# Editing a minibinder against a Puccinia DUF4219 protein

How can a small protein satisfy a surface that is both oily and charged? This site on a DUF4219 domain-containing protein from Puccinia combines aliphatic side chains, which favor burial, with lysines, aspartates and exposed backbone, which need water or polar partners.

Target: MSSDSDSSDDKSSNRFEKLTTSNWVSWKSRFMLDLKSQGLQCLFDDEWVDKDENKEKLARRNCKALKLLYQTVQEDLHNDILANDTSFVDAYDALASTCGQDSVIVNILPNLKVPILA

Starting 92-residue binder: SAAKRLARQAKEILAAGNASYDELVVITAMLLKALKSKPSFASDPAAQKAYDDASKFHDRTPPFDPNDPKANEKNMKKFIEYDREIIKFLEQ

Every structure and binding outcome here comes from computation rather than experiment. Each candidate is made from, and compared with, the working design, the best so far. Residues belong to the binder unless assigned to the target.

## L32Y/R60Q

Is L32Y/R60Q bad news for binding?

Prediction: Yes, binding suffers greatly. Leu32 lies against target Gln101, while Arg60 meets target Phe44 and forms a salt bridge with target Asp93. The candidate has no reliable placement. Losing the charge may matter, but neither edit is tested alone.

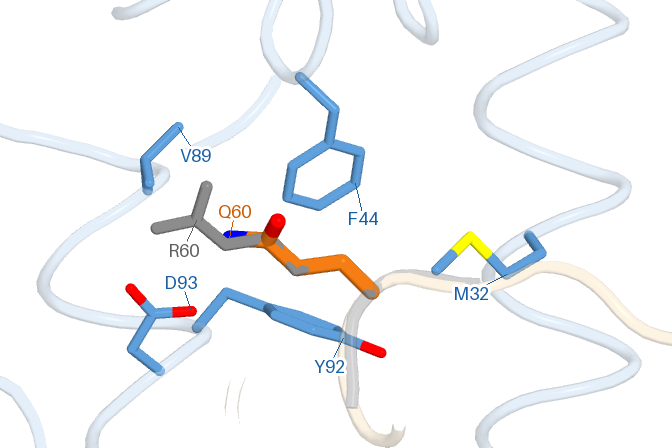
R60Q overlaid on the earlier pose, with the old side chain gray, the new orange, and target residues, including Phe44 and Asp93, blue. Each close-up shows one of several predicted models, with close polar atoms joined by dashes; the text follows the consensus of the predictions, so the two can differ.

## L6K/A29F

Should we expect L6K/A29F to leave binding intact, or change it?

Prediction: Change it, much for the worse. Leu6 touches target Leu117, and Ala29 fits against target Val104 and Ile105. Added charge or bulk may disrupt these nonpolar contacts, as no convincing complex emerges.

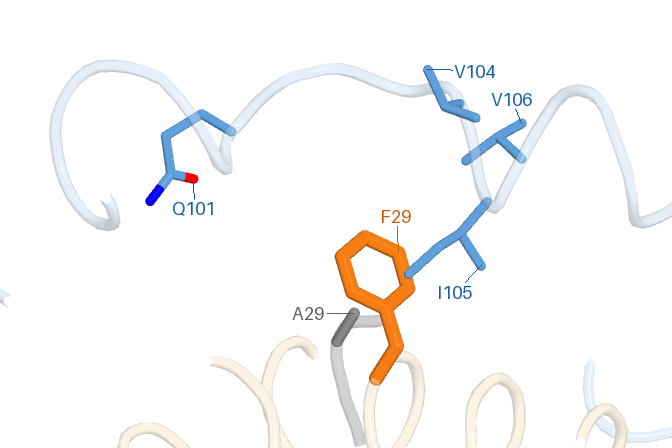
A29F with target Val104 and Ile105.

## S55K

How does S55K affect the bound state?

Prediction: It is about as stable as before. In helix 3, Ser55 hydrogen-bonds to target Gln101, whereas lysine only grazes target Ser97 and Gln101. Ala29 also loses target Val104. The serine's bond seems dispensable, but the edit is not kept.

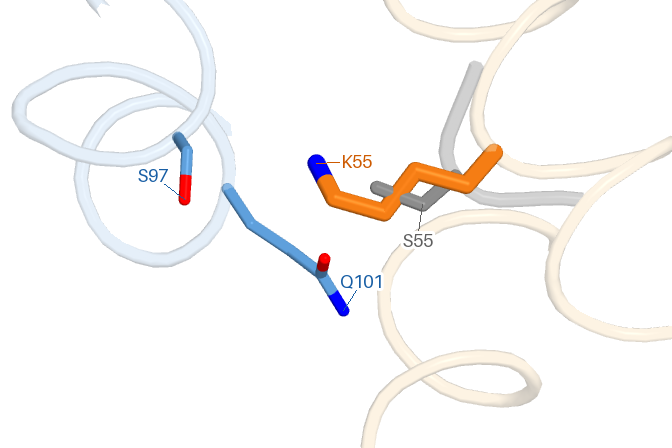
S55K with target Ser97 and Gln101.

## V26D/I27V

What does V26D/I27V do to binding?

Prediction: It erodes binding severely. In helix 2, Val26 nestles among target Ile108, Leu109 and Leu112, and Ile27 brushes target Ile116. The candidate finds no dependable pose, plausibly because burying aspartate in that oily patch is costly.

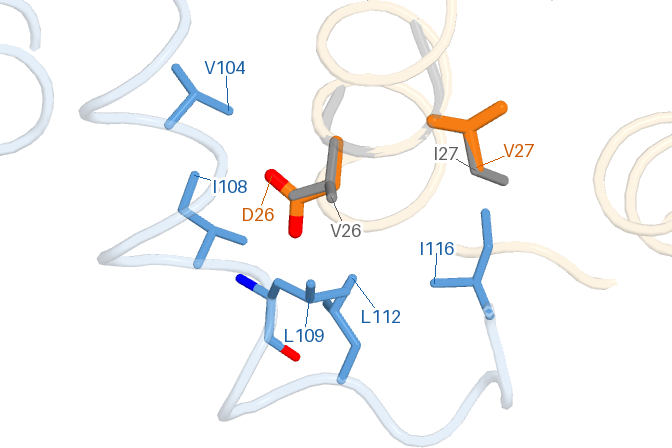
V26D/I27V overlaid on the earlier pose, with target Ile108, Leu109, Leu112 and Ile116.

## S55K/F64K

Is S55K/F64K bad news for binding?

Prediction: No, good news: binding rises. Lys55 again trades serine's hydrogen bond for glancing contacts, and Leu32 leaves target Gln101. Since S55K alone is neutral, F64K appears to make the difference, yet neither residue at loop position 64 steadily touches the target, so contacts do not explain why. Both edits join the working design.

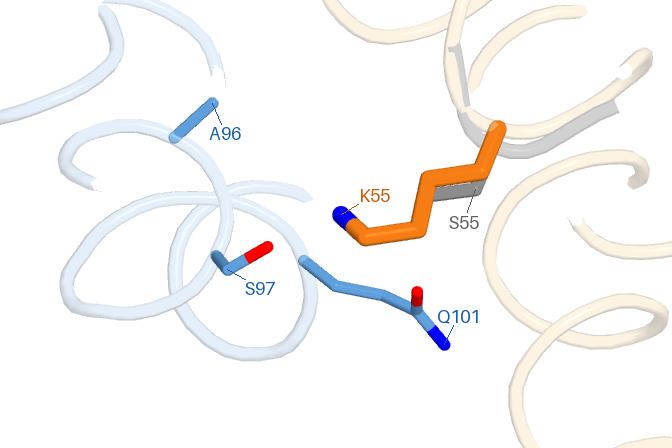
S55K with target Ala96, Ser97 and Gln101.

## V26Q

Should we expect V26Q to preserve binding, or change it?

Prediction: Change it, greatly for the worse. The binder shifts, and Gln26 meets target Val106 instead of valine's hydrophobic cluster. Ile13 gains target Leu112, but Gln9, Glu23 and Ala29 lose contacts. A longer, polar side chain seems ill-suited here even without charge.

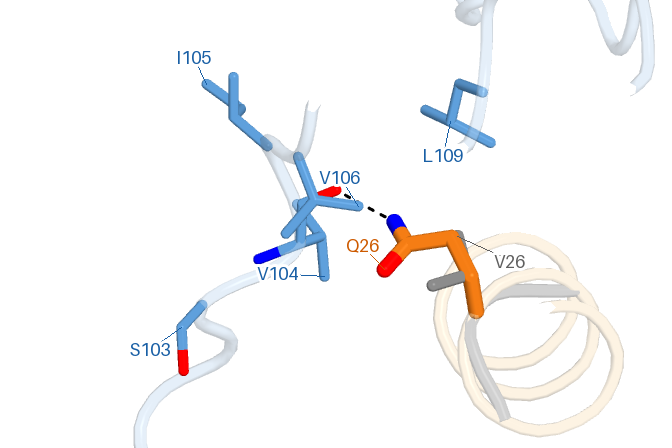
V26Q with target Val106 and Leu109, the old binder overlaid on the new pose.

## Q9Y/A29E

How would you characterise the impact of Q9Y/A29E on the bound state?

Prediction: It is strongly destabilised. Gln9 hydrogen-bonds to the backbone of target Pro115 and Leu117. Ala29 touches target Ile105 and bonds through its backbone to target Gln101. The edited binder's position is uncertain, perhaps because tyrosine lacks glutamine's amide or glutamate crowds a nonpolar surface.

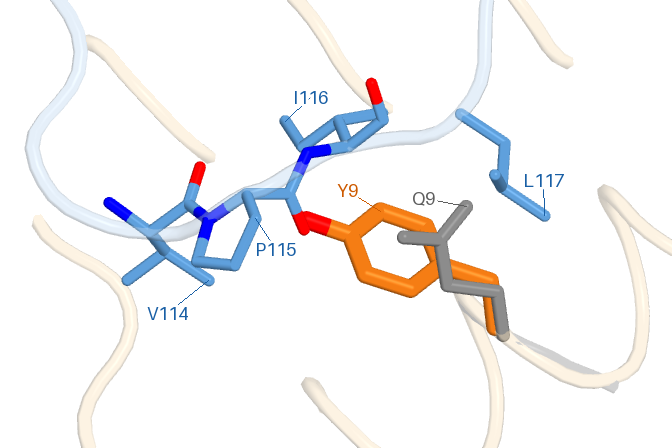
Q9Y overlaid on the earlier pose, with target Pro115 and Leu117.

## A29L/K56Y

Briefly, what does A29L/K56Y do to binding?

Prediction: It erodes binding sharply. Ala29 sits against target Ile105 and Lys56 skims target Asp93, but their replacements yield no trustworthy complex. Leucine is nonpolar, so size may be the problem, though K56Y could also be responsible.

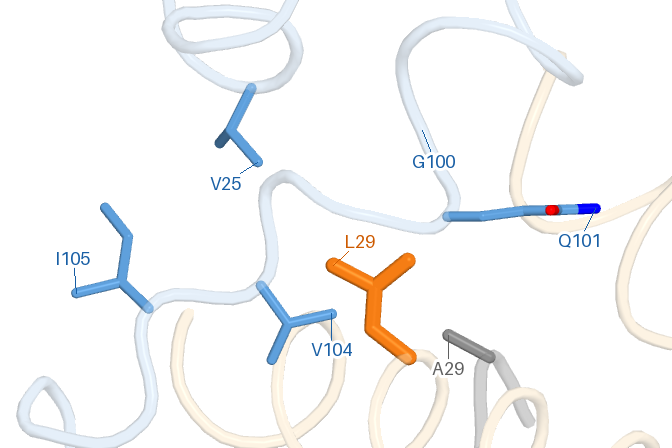
A29L with target Gln101, Val104 and Ile105.

## E23L/R60K

Does E23L/R60K spell trouble for binding?

Prediction: Yes, binding suffers badly. Glu23 hydrogen-bonds to the backbone of target Lys113 and Val114, which leucine's side chain cannot do. Lysine keeps Arg60's charge but may fit target Phe44 and Asp93 less well. With no reliable pose, either explanation remains possible.

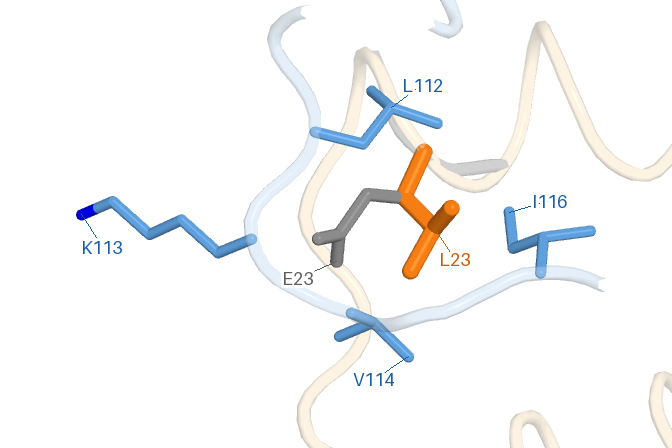
E23L overlaid on the earlier pose, with target Leu112, Lys113 and Val114.

## A29Y

Should A29Y leave binding intact, or change it?

Prediction: Change it, much for the worse. Tyr29 touches target Val104 in place of target Gln101 and Ile105, while Gln9, Glu23 and Val26 each lose a contact. This lone edit suggests that bulk here unseats helix 2.

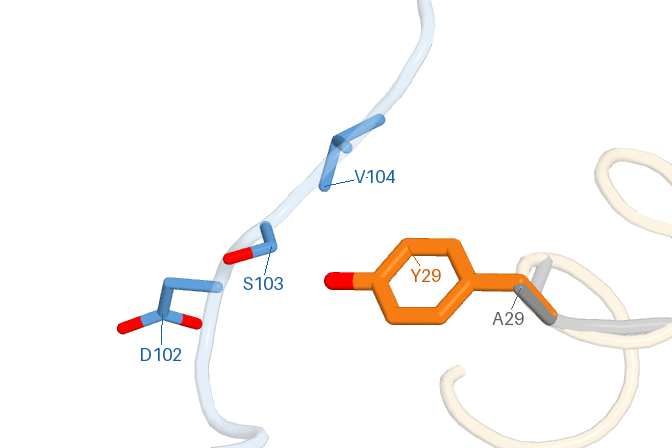
A29Y with target Val104, the old binder overlaid on the new pose.

## V26M/M30Y

What is the impact of V26M/M30Y on the bound state?

Prediction: It is greatly destabilised. Val26 occupies its hydrophobic patch, and Met30 rests on target Ile105 and Ile116. The larger replacements give no clear binding arrangement, suggesting that shape matters alongside hydrophobicity.

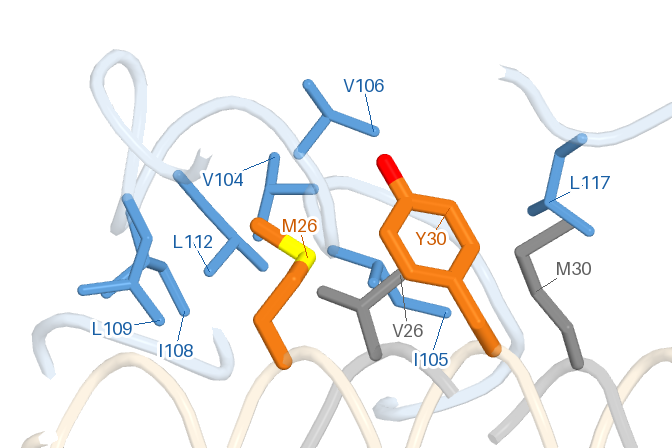
V26M/M30Y with target Ile105, Ile108, Leu109 and Leu112.

## K55Y

In short, what does K55Y do to binding?

Prediction: It erodes binding severely. Lys55 lightly touches target Ala96, Ser97 and Gln101, and with tyrosine the binder has no dependable placement. Since serine and lysine are both tolerated, a rigid ring may be too broad.

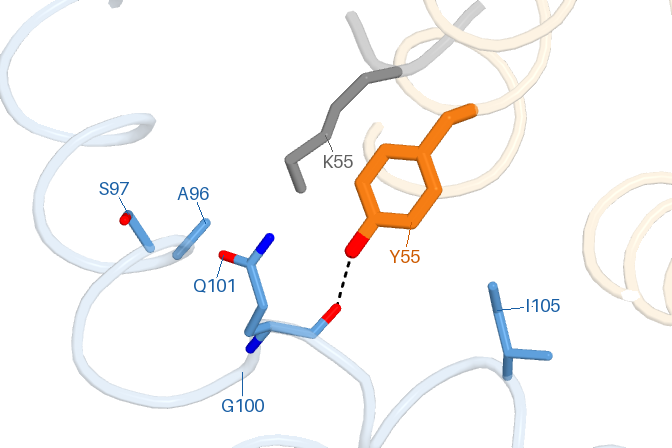
K55Y with target Ala96, Ser97 and Gln101.

## K33Y

Is K33Y bad news for binding?

Prediction: Yes, binding falls steeply. Lys33, in helix 2, forms a salt bridge with target Asp102. Neutral tyrosine cannot replace that pairing, which may explain why no convincing complex appears.

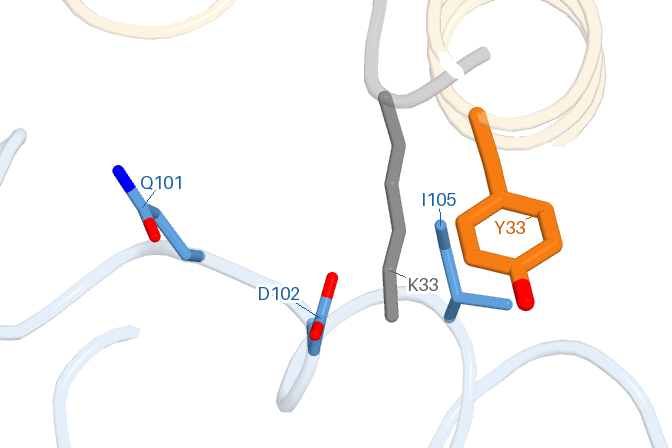
K33Y with target Asp102 and Ile105.

## K56M

Should we expect K56M to leave binding as is, or change it?

Prediction: Change it, greatly for the worse. Lys56, in helix 3, only grazes target Asp93, and methionine makes no lasting contact. Longer-range charge attraction could contribute, but the contacts do not explain so large a loss.

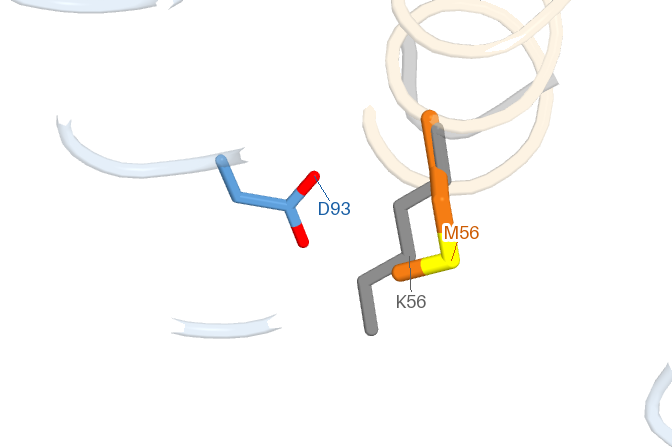
K56M with target Asp93.

## M30L/Y51T

How does M30L/Y51T affect the bound state?

Prediction: It is stabilised. Leu30 retains target Ile105 and Ile116 and adds target Leu117, while Thr51 gives up tyrosine's faint contact with target Gln101. Ile13 gains target Ile116 and His58 gains target Val104, although Gln9 loses its bond to target Pro115. Branched leucine may fit this aliphatic surface better, but the edits cannot be separated. Both are carried forward.

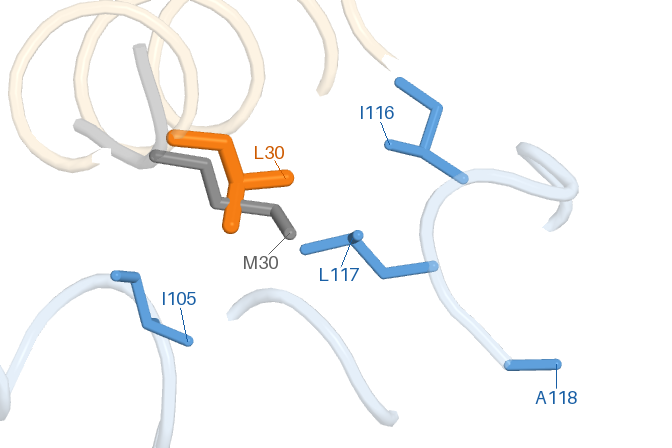
M30L with target Ile105, Ile116 and Leu117.

## I27M/L30Y

Briefly, what does I27M/L30Y do to binding?

Prediction: It erodes binding sharply. Met27 loses isoleucine's contact with target Ile116, and Tyr30 exchanges target Ile105 and Leu117 for Val104. The binder shifts, and Lys33's salt bridge is among the contacts lost. The ring may be too bulky, though it is never tested alone.

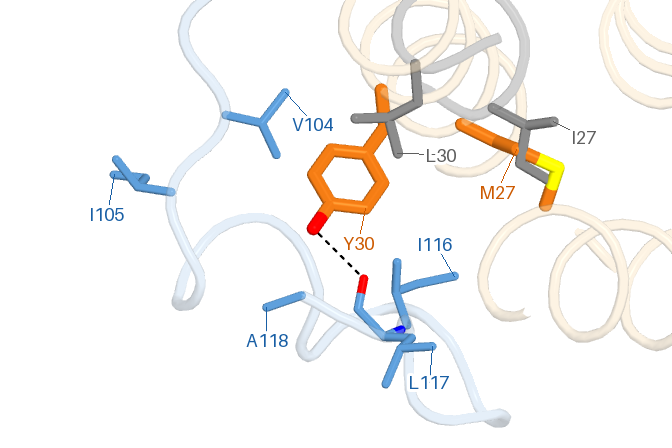
I27M/L30Y with target Val104, Ile105 and Ile116.

## K4E

Does K4E spell trouble for binding?

Prediction: No, binding rises. Neither residue at this helix 1 position steadily touches the target, but Gln9 gains a hydrogen bond to the backbone of target Leu117. The charge reversal presumably acts indirectly. K4E joins the working design.

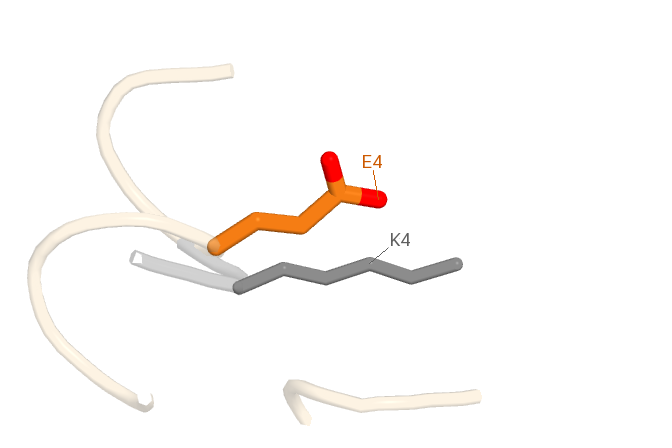
K4E, with no target residue near enough to draw.

## T61D

Should T61D leave binding intact, or change it?

Prediction: Change it, much for the worse. Asp61 keeps threonine's backbone hydrogen bond to target Lys28, yet Gln9 loses its bond to target Leu117, and Ile13 and Ile27 leave target Ile116. Despite the nearby positive charge, aspartate may alter this loop in a way that disturbs distant contacts.

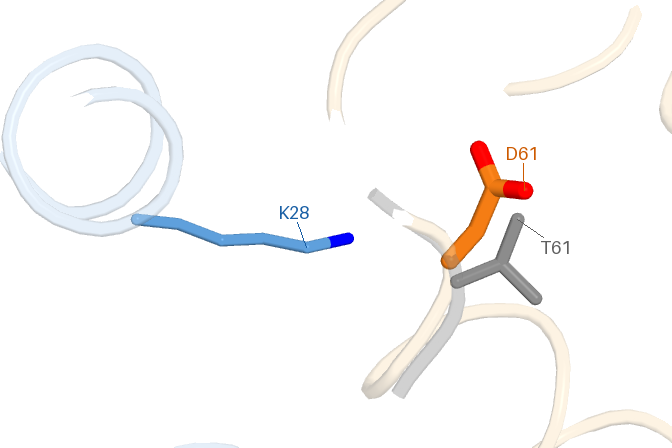
T61D with target Lys28.

## K4E/M30L/Y51T/S55K/F64K

The best design carries these edits and is predicted to bind far better than the start, with a confidently modelled interface.

Final binder: SAAERLARQAKEILAAGNASYDELVVITALLLKALKSKPSFASDPAAQKATDDAKKFHDRTPPKDPNDPKANEKNMKKFIEYDREIIKFLEQ

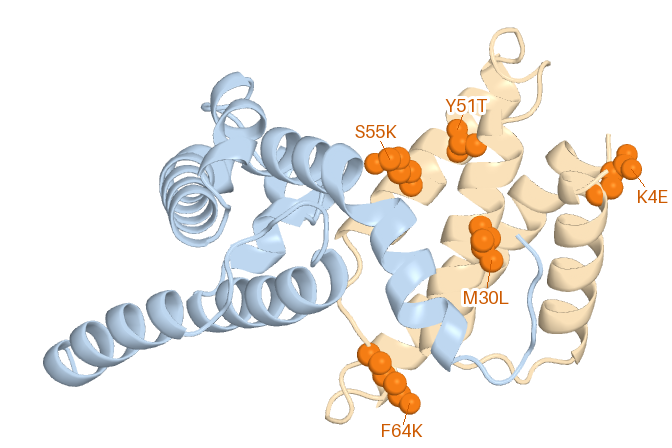
The final complex, with the target pale blue, the binder pale orange and changed side chains as orange spheres.

## What this target wants

The predictions favor a compact aliphatic face on helix 2: Val26 against target Ile108, Leu109 and Leu112, small Ala29 against target Val104 and Ile105, and Ile27 and Leu30 against target Ile116. Helix 1 adds Ile13 there, plus Gln9's amide for the backbone of target Leu117.

Around this core, they favor complementary charges, with Lys33, Arg60 and Asp65 pairing with target Asp102, Asp93 and Lys36 respectively. The backbones of His58, Asp59 and Thr61 engage target Lys28.

Single edits argue against glutamine at binder position 26, tyrosine at 29, 33 or 55, methionine at 56 and aspartate at 61. Paired edits warn, less decisively, against tyrosine at 30 and against replacing Gln9, Glu23 or Arg60. Positions without target contacts also deserve attention, since Glu4 and Lys64 accompany predicted gains.